Q: How can a helical minibinder grip a site that mixes hydrophobic side chains and exposed backbone with histidines and arginines? The target is a bacterial host attachment protein.

Target sequence: MVHHARLWIVIIDGEHVRFLMPQPHRRELHEISARTSPHAGVRSSALGTDRPGRSFESVGATRHAIEPKHDAHERAKAAFLRAVAEEINRAAAEGRFDHLVVVAPVDELPMLTEALSAQASARVVGRLGKDLVKVPIHALPDHLNEWL

Starting binder: MERELKKELKRIQEKIGTLRWKLYRLEDWLEEEPTEELKEKYREIQKELARQLRKQRRVARMLAEERRRERARQ

Backbone model:
Amino acid sequence: MVHHARLWIVIIDGEHVRFLMPQPHRRELHEISARTSPHAGVRSSALGTDRPGRSFESVGATRHAIEPKHDAHERAKAAFLRAVAEEINRAAAEGRFDHLVVVAPVDELPMLTEALSAQASARVVGRLGKDLVKVPIHALPDHLNEWL
Amino acid sequence: MERELKKELKRIQEKIGTLRWKLYRLEDWLEEEPTEELKEKYREIQKELARQLRKQRRVARMLAEERRRERARQ
């Protein structure tokens, strides 16, 4: 039986994640899986029940309503990144990969990496502060040449 | 001091992981196409890996010494 070292490349932003691996003998990538956050595209209905006739009592609420909507978006992104980190942590504990490259926008990358377990973190061999989630799979190799 | 050494050790460990992956990939390519260019690249990466492993040992020793100094200062 032949053991093949496995490298996973995780490309993520606050709304989407793609799990990829290099193909053997080829400068190509295979997409293992991809998913969208359950909160992606959730419209802030904000319950348009905040009617103008109540503005005196809610003068600060207009700004607070904007702030809670803004905070909910940020909480959804953080929750998604934590959920993906938990998936990576589980895969590491199960021995599903030997090396890990994480790709995320510069502002979001620390949130993901700080949520990694010691096992998963020890397998990180690369970090790329780029937003590559929407890059077509055939264009990804040019960004990931270090590991292909 | 200890914090800086930890950061350096982490960078070295990540570099070692990348070099091991590169060697694995080159072995795979060499099975398919054993050119002299790929063989030379393989030897270059082996040499770099050896340098990083020596550096890792040195930095790890420095970190252990720094931790001993911290305990002695308590």

A: It has to cover nonpolar surface while giving polar groups suitable partners. All the structures and outcomes here are computed predictions, plausible but unverified by measurement.

Q: Each step edits the binder's running best. What does Y24→F do?

A: It is predicted to weaken binding. On the binder's first helix, Y24 packs against target H4 and A5, hydrogen bonding to H4 and the A5 backbone. Phenylalanine keeps only the A5 packing, so the missing hydroxyl probably explains the loss.

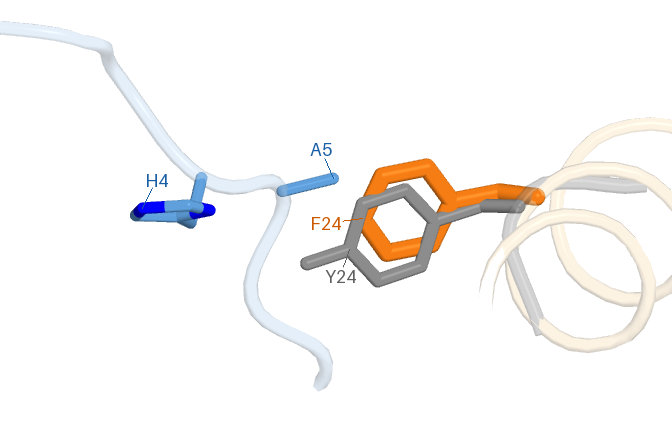
Y24→F, with the old side chain gray, the new one orange, and target H4 and A5 blue. Dashes in these pictures mark polar contacts in a single prediction; the description keeps to bonds found in a majority of the models.

Q: What about E14→D + W21→I + K22→V + D28→T?

A: This is predicted to be strongly deleterious, and no reliable bound arrangement emerges. Binder W21 normally nestles among target A5, L7, P22, H99 and W147 and bonds to the W147 backbone. Isoleucine lacks both the broad ring and its hydrogen bond donor, though any of the edits could contribute.

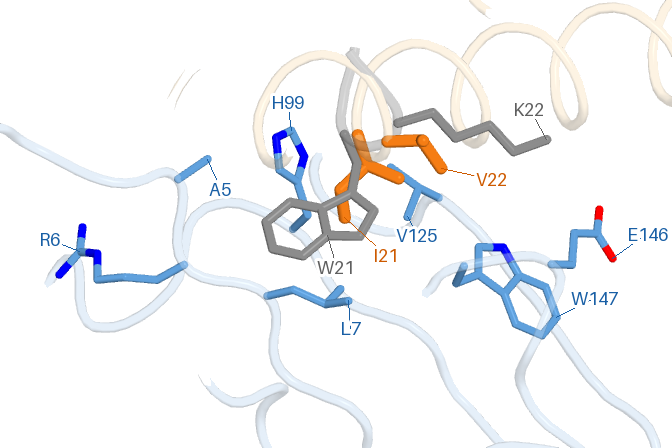
W21→I + K22→V, with target residues including A5, L7, H99, E146 and W147.

Q: And E14→Q + Y24→S + K47→A + R54→A?

A: Binding is predicted to weaken greatly. Binder position 14 loses its salt bridge to target R127. Serine 24 still bonds to the target's A5 backbone but loses the ring's packing, and binder D28 trades hydrogen bonding with target H25 for H4. Positions 47 and 54, on the second helix, have no lasting target contact.

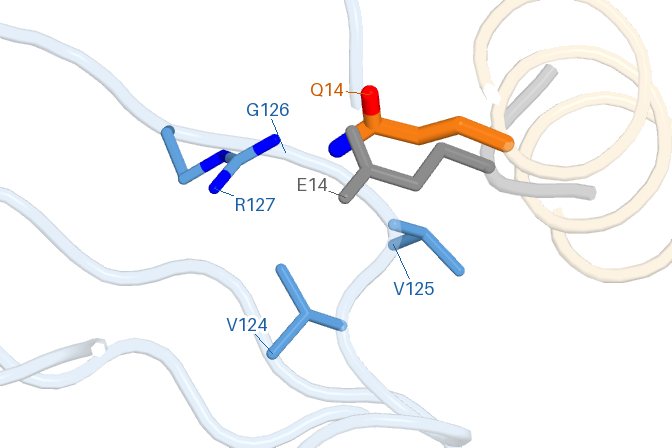
E14→Q beside target V124, V125 and R127.

Q: How does E4→Q + E14→Q + D28→Q + R54→A fare?

A: It is predicted to be strongly deleterious, leaving the binder's placement uncertain. Binder E4 and R54 make no regular contact, so suspicion falls on the acids at 14 and 28, which had paired with target R127 and H25.

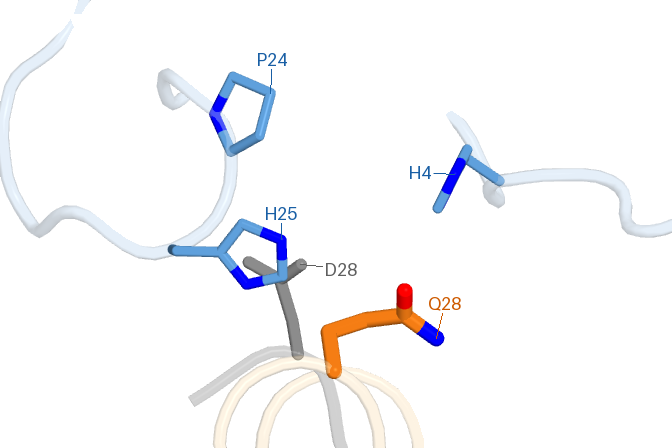
D28→Q near target H4, P24 and H25.

Q: What does K10→I do?

A: It is predicted to strengthen binding and joins the running best. Binder K10 hydrogen bonds to target S121 but holds a positive charge near target R127. Isoleucine gives up that bonding and only grazes R127, while binder K15 gains a salt bridge to target E146. Relief of repulsion plausibly outweighs the lost bonds.

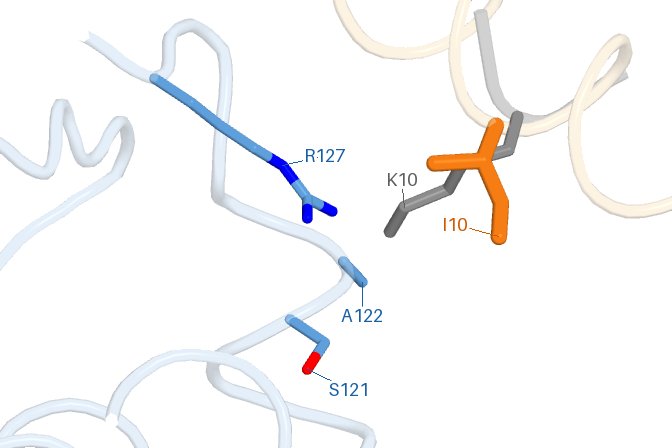
K10→I beside target S121, A122 and R127.

Q: What about T18→S + Y24→F + R25→Q + D28→M?

A: Together they are predicted to weaken binding sharply. Each position loses hydrogen bonding to the target: 18 with the V125 backbone and W147, 24 with H4 and the A5 backbone, 25 with the Q23 and R26 backbone, and 28 with H25. New bonds from binder K22 and W29 apparently cannot compensate.

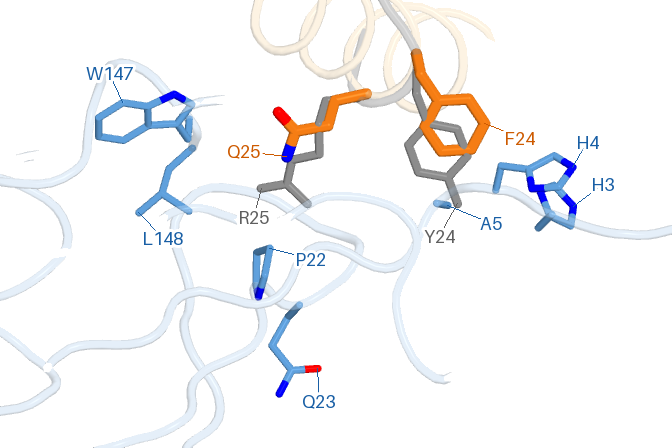
R25→Q + Y24→F, with target residues including H4, A5, Q23 and W147.

Q: And I10→Q + T18→S + K22→F + R25→F?

A: The set is predicted to be highly deleterious, with no dependable complex to inspect. Phenylalanine cannot reproduce the bonds from binder R25 to the target loop's backbone, which is one possible cause among several.

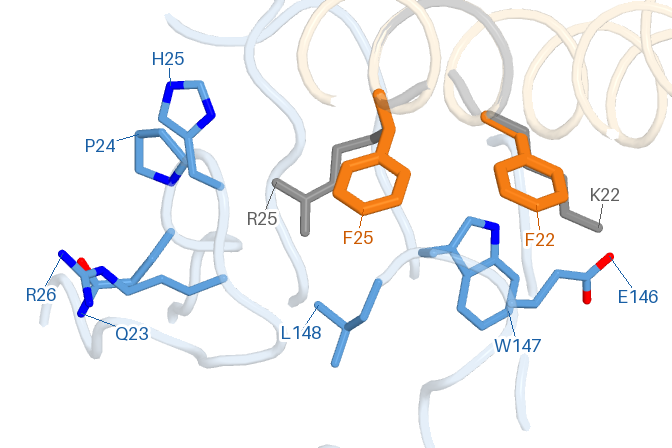
R25→F + K22→F overlaid on the earlier design's pose, near target Q23, R26 and E146.

Q: What comes of I10→V + E14→D + K22→R + Y24→F?

A: Binding is predicted to weaken greatly. The shorter D14 still pairs with target R127 but no longer reaches V124, R22 only brushes target E146, and F24 loses the tyrosine's hydrogen bonds. V10, like isoleucine, hardly meets the target. Keeping the salt bridge is evidently not enough.

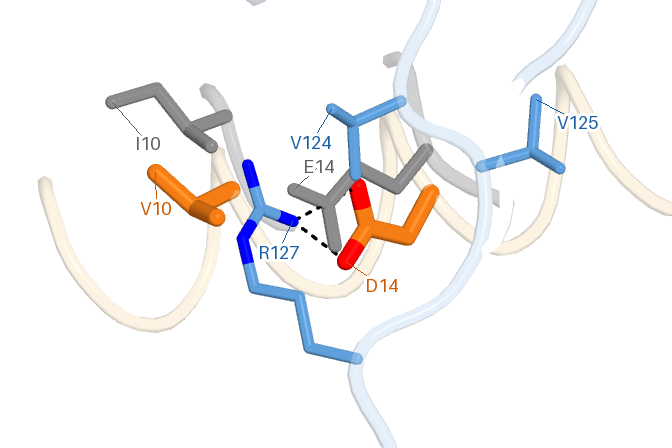
E14→D + I10→V beside target V124, V125 and R127.

Q: What does E14→Q do alone?

A: It is predicted to be strongly deleterious. Glutamine has glutamate's size without its charge, and the bridge to target R127 disappears, along with close packing against V124 and V125. Binder K15 also loses its bridge to target E146. In this setting, the charge seems to hold that stretch of helix in place.

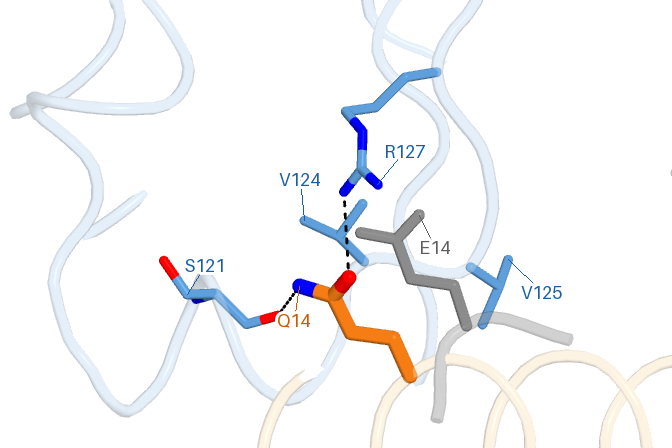
E14→Q with target S121, V124, V125 and R127.

Q: How about T18→A + K22→L + R25→E + E32→R?

A: This is predicted to weaken binding severely, and the binder finds no convincing position. Glutamate at 25 cannot donate hydrogen bonds to target backbone carbonyls as arginine can, but this step does not separate that from the other edits.

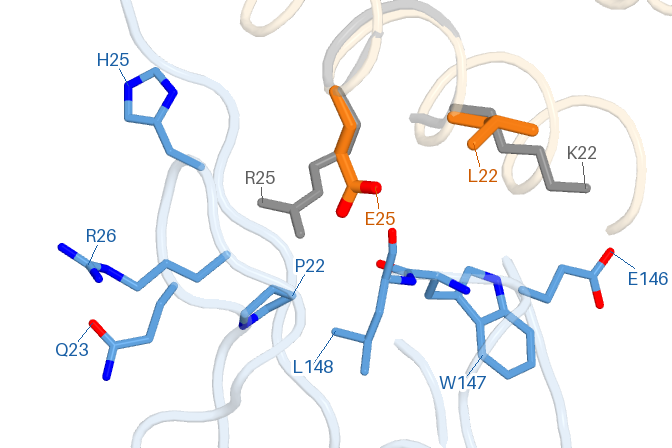
R25→E + K22→L overlaid on the earlier design's pose, near target Q23, R26 and E146.

Q: And E14→Q + T18→A + R20→E + E32→V?

A: The combination is predicted to be beneficial, and all four edits join K10→I in the running best. Binder Q14 now bonds to the target's S121 backbone and lies against A122 and V124. A18 gives up threonine's hydrogen bonds and rests on target V125, V32 packs against target H25, and E20 just skims target H99.

Binder D28 and W29 also engage more of the target loop from P24 to R27, while contacts with target E146 and packing against W147 fall away.

Q: How does that square with E14→Q alone?

A: Its surroundings differ. Perhaps the smaller residue at 18 lets the helix settle where glutamine finds a new partner. That is an inference, and no single edit can take the credit.

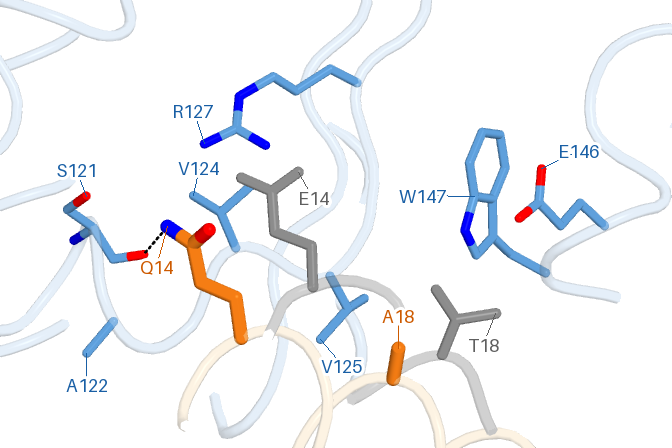
E14→Q + T18→A, with target residues including S121, A122, V124 and V125.

Q: What about I10→N + Q13→W + G17→S + R25→W?

A: It is predicted to be strongly deleterious, with no trustworthy bound structure. Binder Q13 had rested on target A122, and G17 lies close to target H99 and V125. Added bulk there could interfere, as could losing R25's bonds to the target backbone.

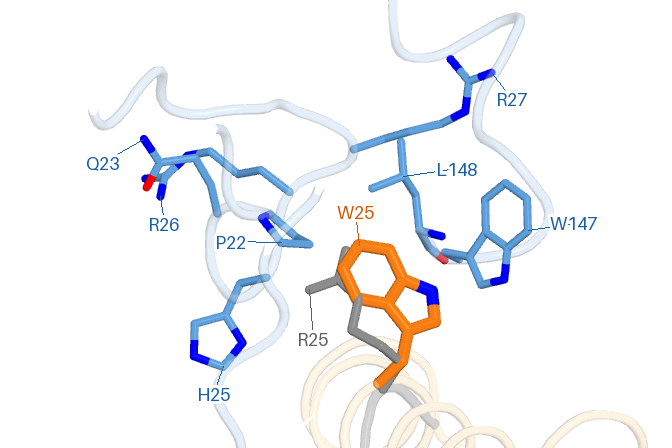
R25→W overlaid on the earlier design's pose, near target Q23, H25 and R26.

Q: And M62→V?

A: That is predicted to be neutral, so the running best keeps methionine. Neither side chain makes sustained target contact from this position on the second helix.

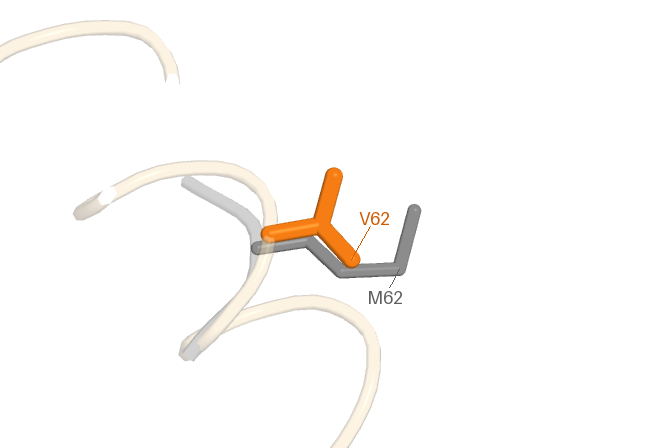
M62→V, with no target residue near enough to draw.

Q: What does G17→A do?

A: It is predicted to weaken binding. Alanine makes only glancing contact with target H99, A122 and V125, while binder Q14 loses its packing against A122 and V124. Although alanine generally favors helices, its methyl group may prevent a close approach here.

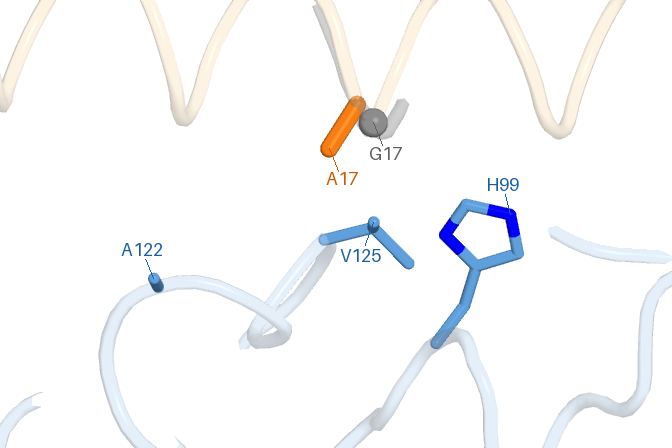
G17→A beside target H99, A122 and V125.

Q: How does Q14→M + G17→M + A18→L + Y24→F fare?

A: Binding is predicted to weaken greatly, and no clear docking emerges. Larger side chains at 17 and 18 may crowd the target around V125, and methionine cannot replace Q14's hydrogen bond. The individual effects remain unresolved.

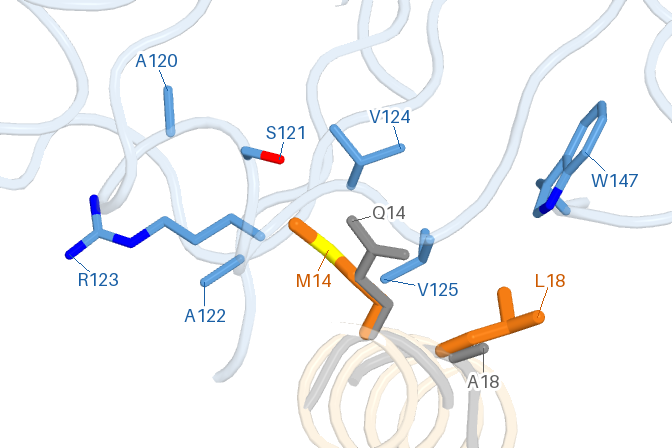
Q14→M + A18→L overlaid on the earlier design's pose, near target S121, A122, V124 and V125.

Q: And G17→Y + Y24→Q + R25→S + W29→Q?

A: This is predicted to be highly deleterious, without a credible bound arrangement. It puts a ring at the close-lying position 17 and removes those covering target H4 and A5 (Y24) and H25 to R27 (W29). Serine is also probably too short to make R25's bonds. Any of these could matter.

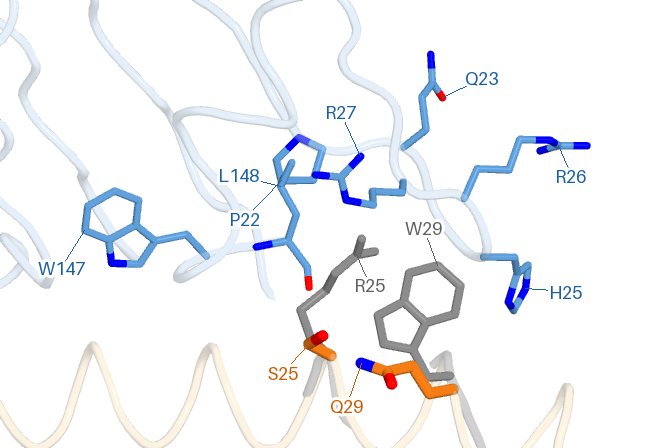
W29→Q + R25→S overlaid on the earlier design's pose, near target Q23, H25, R26 and R27.

Q: Which design is best overall?

A: The one carrying K10→I + E14→Q + T18→A + R20→E + E32→V, which is predicted to bind far better than the start, with a confidently modelled interface.

Final binder: MERELKKELIRIQQKIGALEWKLYRLEDWLEVEPTEELKEKYREIQKELARQLRKQRRVARMLAEERRRERARQ

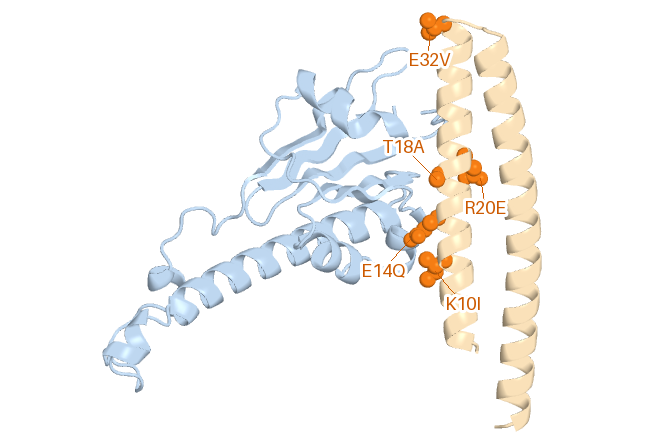
The whole final complex, with the target pale blue, the binder pale orange, and side chains that differ from the start as orange spheres.

Q: What does this target want from a binder?

A: The predictions favor one helical face centered on a large aromatic, W21, which sits among target A5, L7, P22 and H99 and bonds to the W147 backbone. Beside it, they favor tyrosine at 24 against target H4 and A5, and a long donor, R25, for the Q23 and R26 backbone. Binder D28 hydrogen bonds to target H25, with W29, E31 and V32 packed around that histidine. Most of these preferences rest on contacts and grouped edits.

Toward the other end, they favor glycine at 17 and a small residue at 18 near target V125. Position 14 depends on context: glutamate for target R127 in the earlier arrangement, glutamine for the S121 backbone alongside its companion edits. They disfavor lysine at 10 near target R127, added bulk at 17, and combinations that strip away the aromatic packing or the hydrogen bonds to the target loop.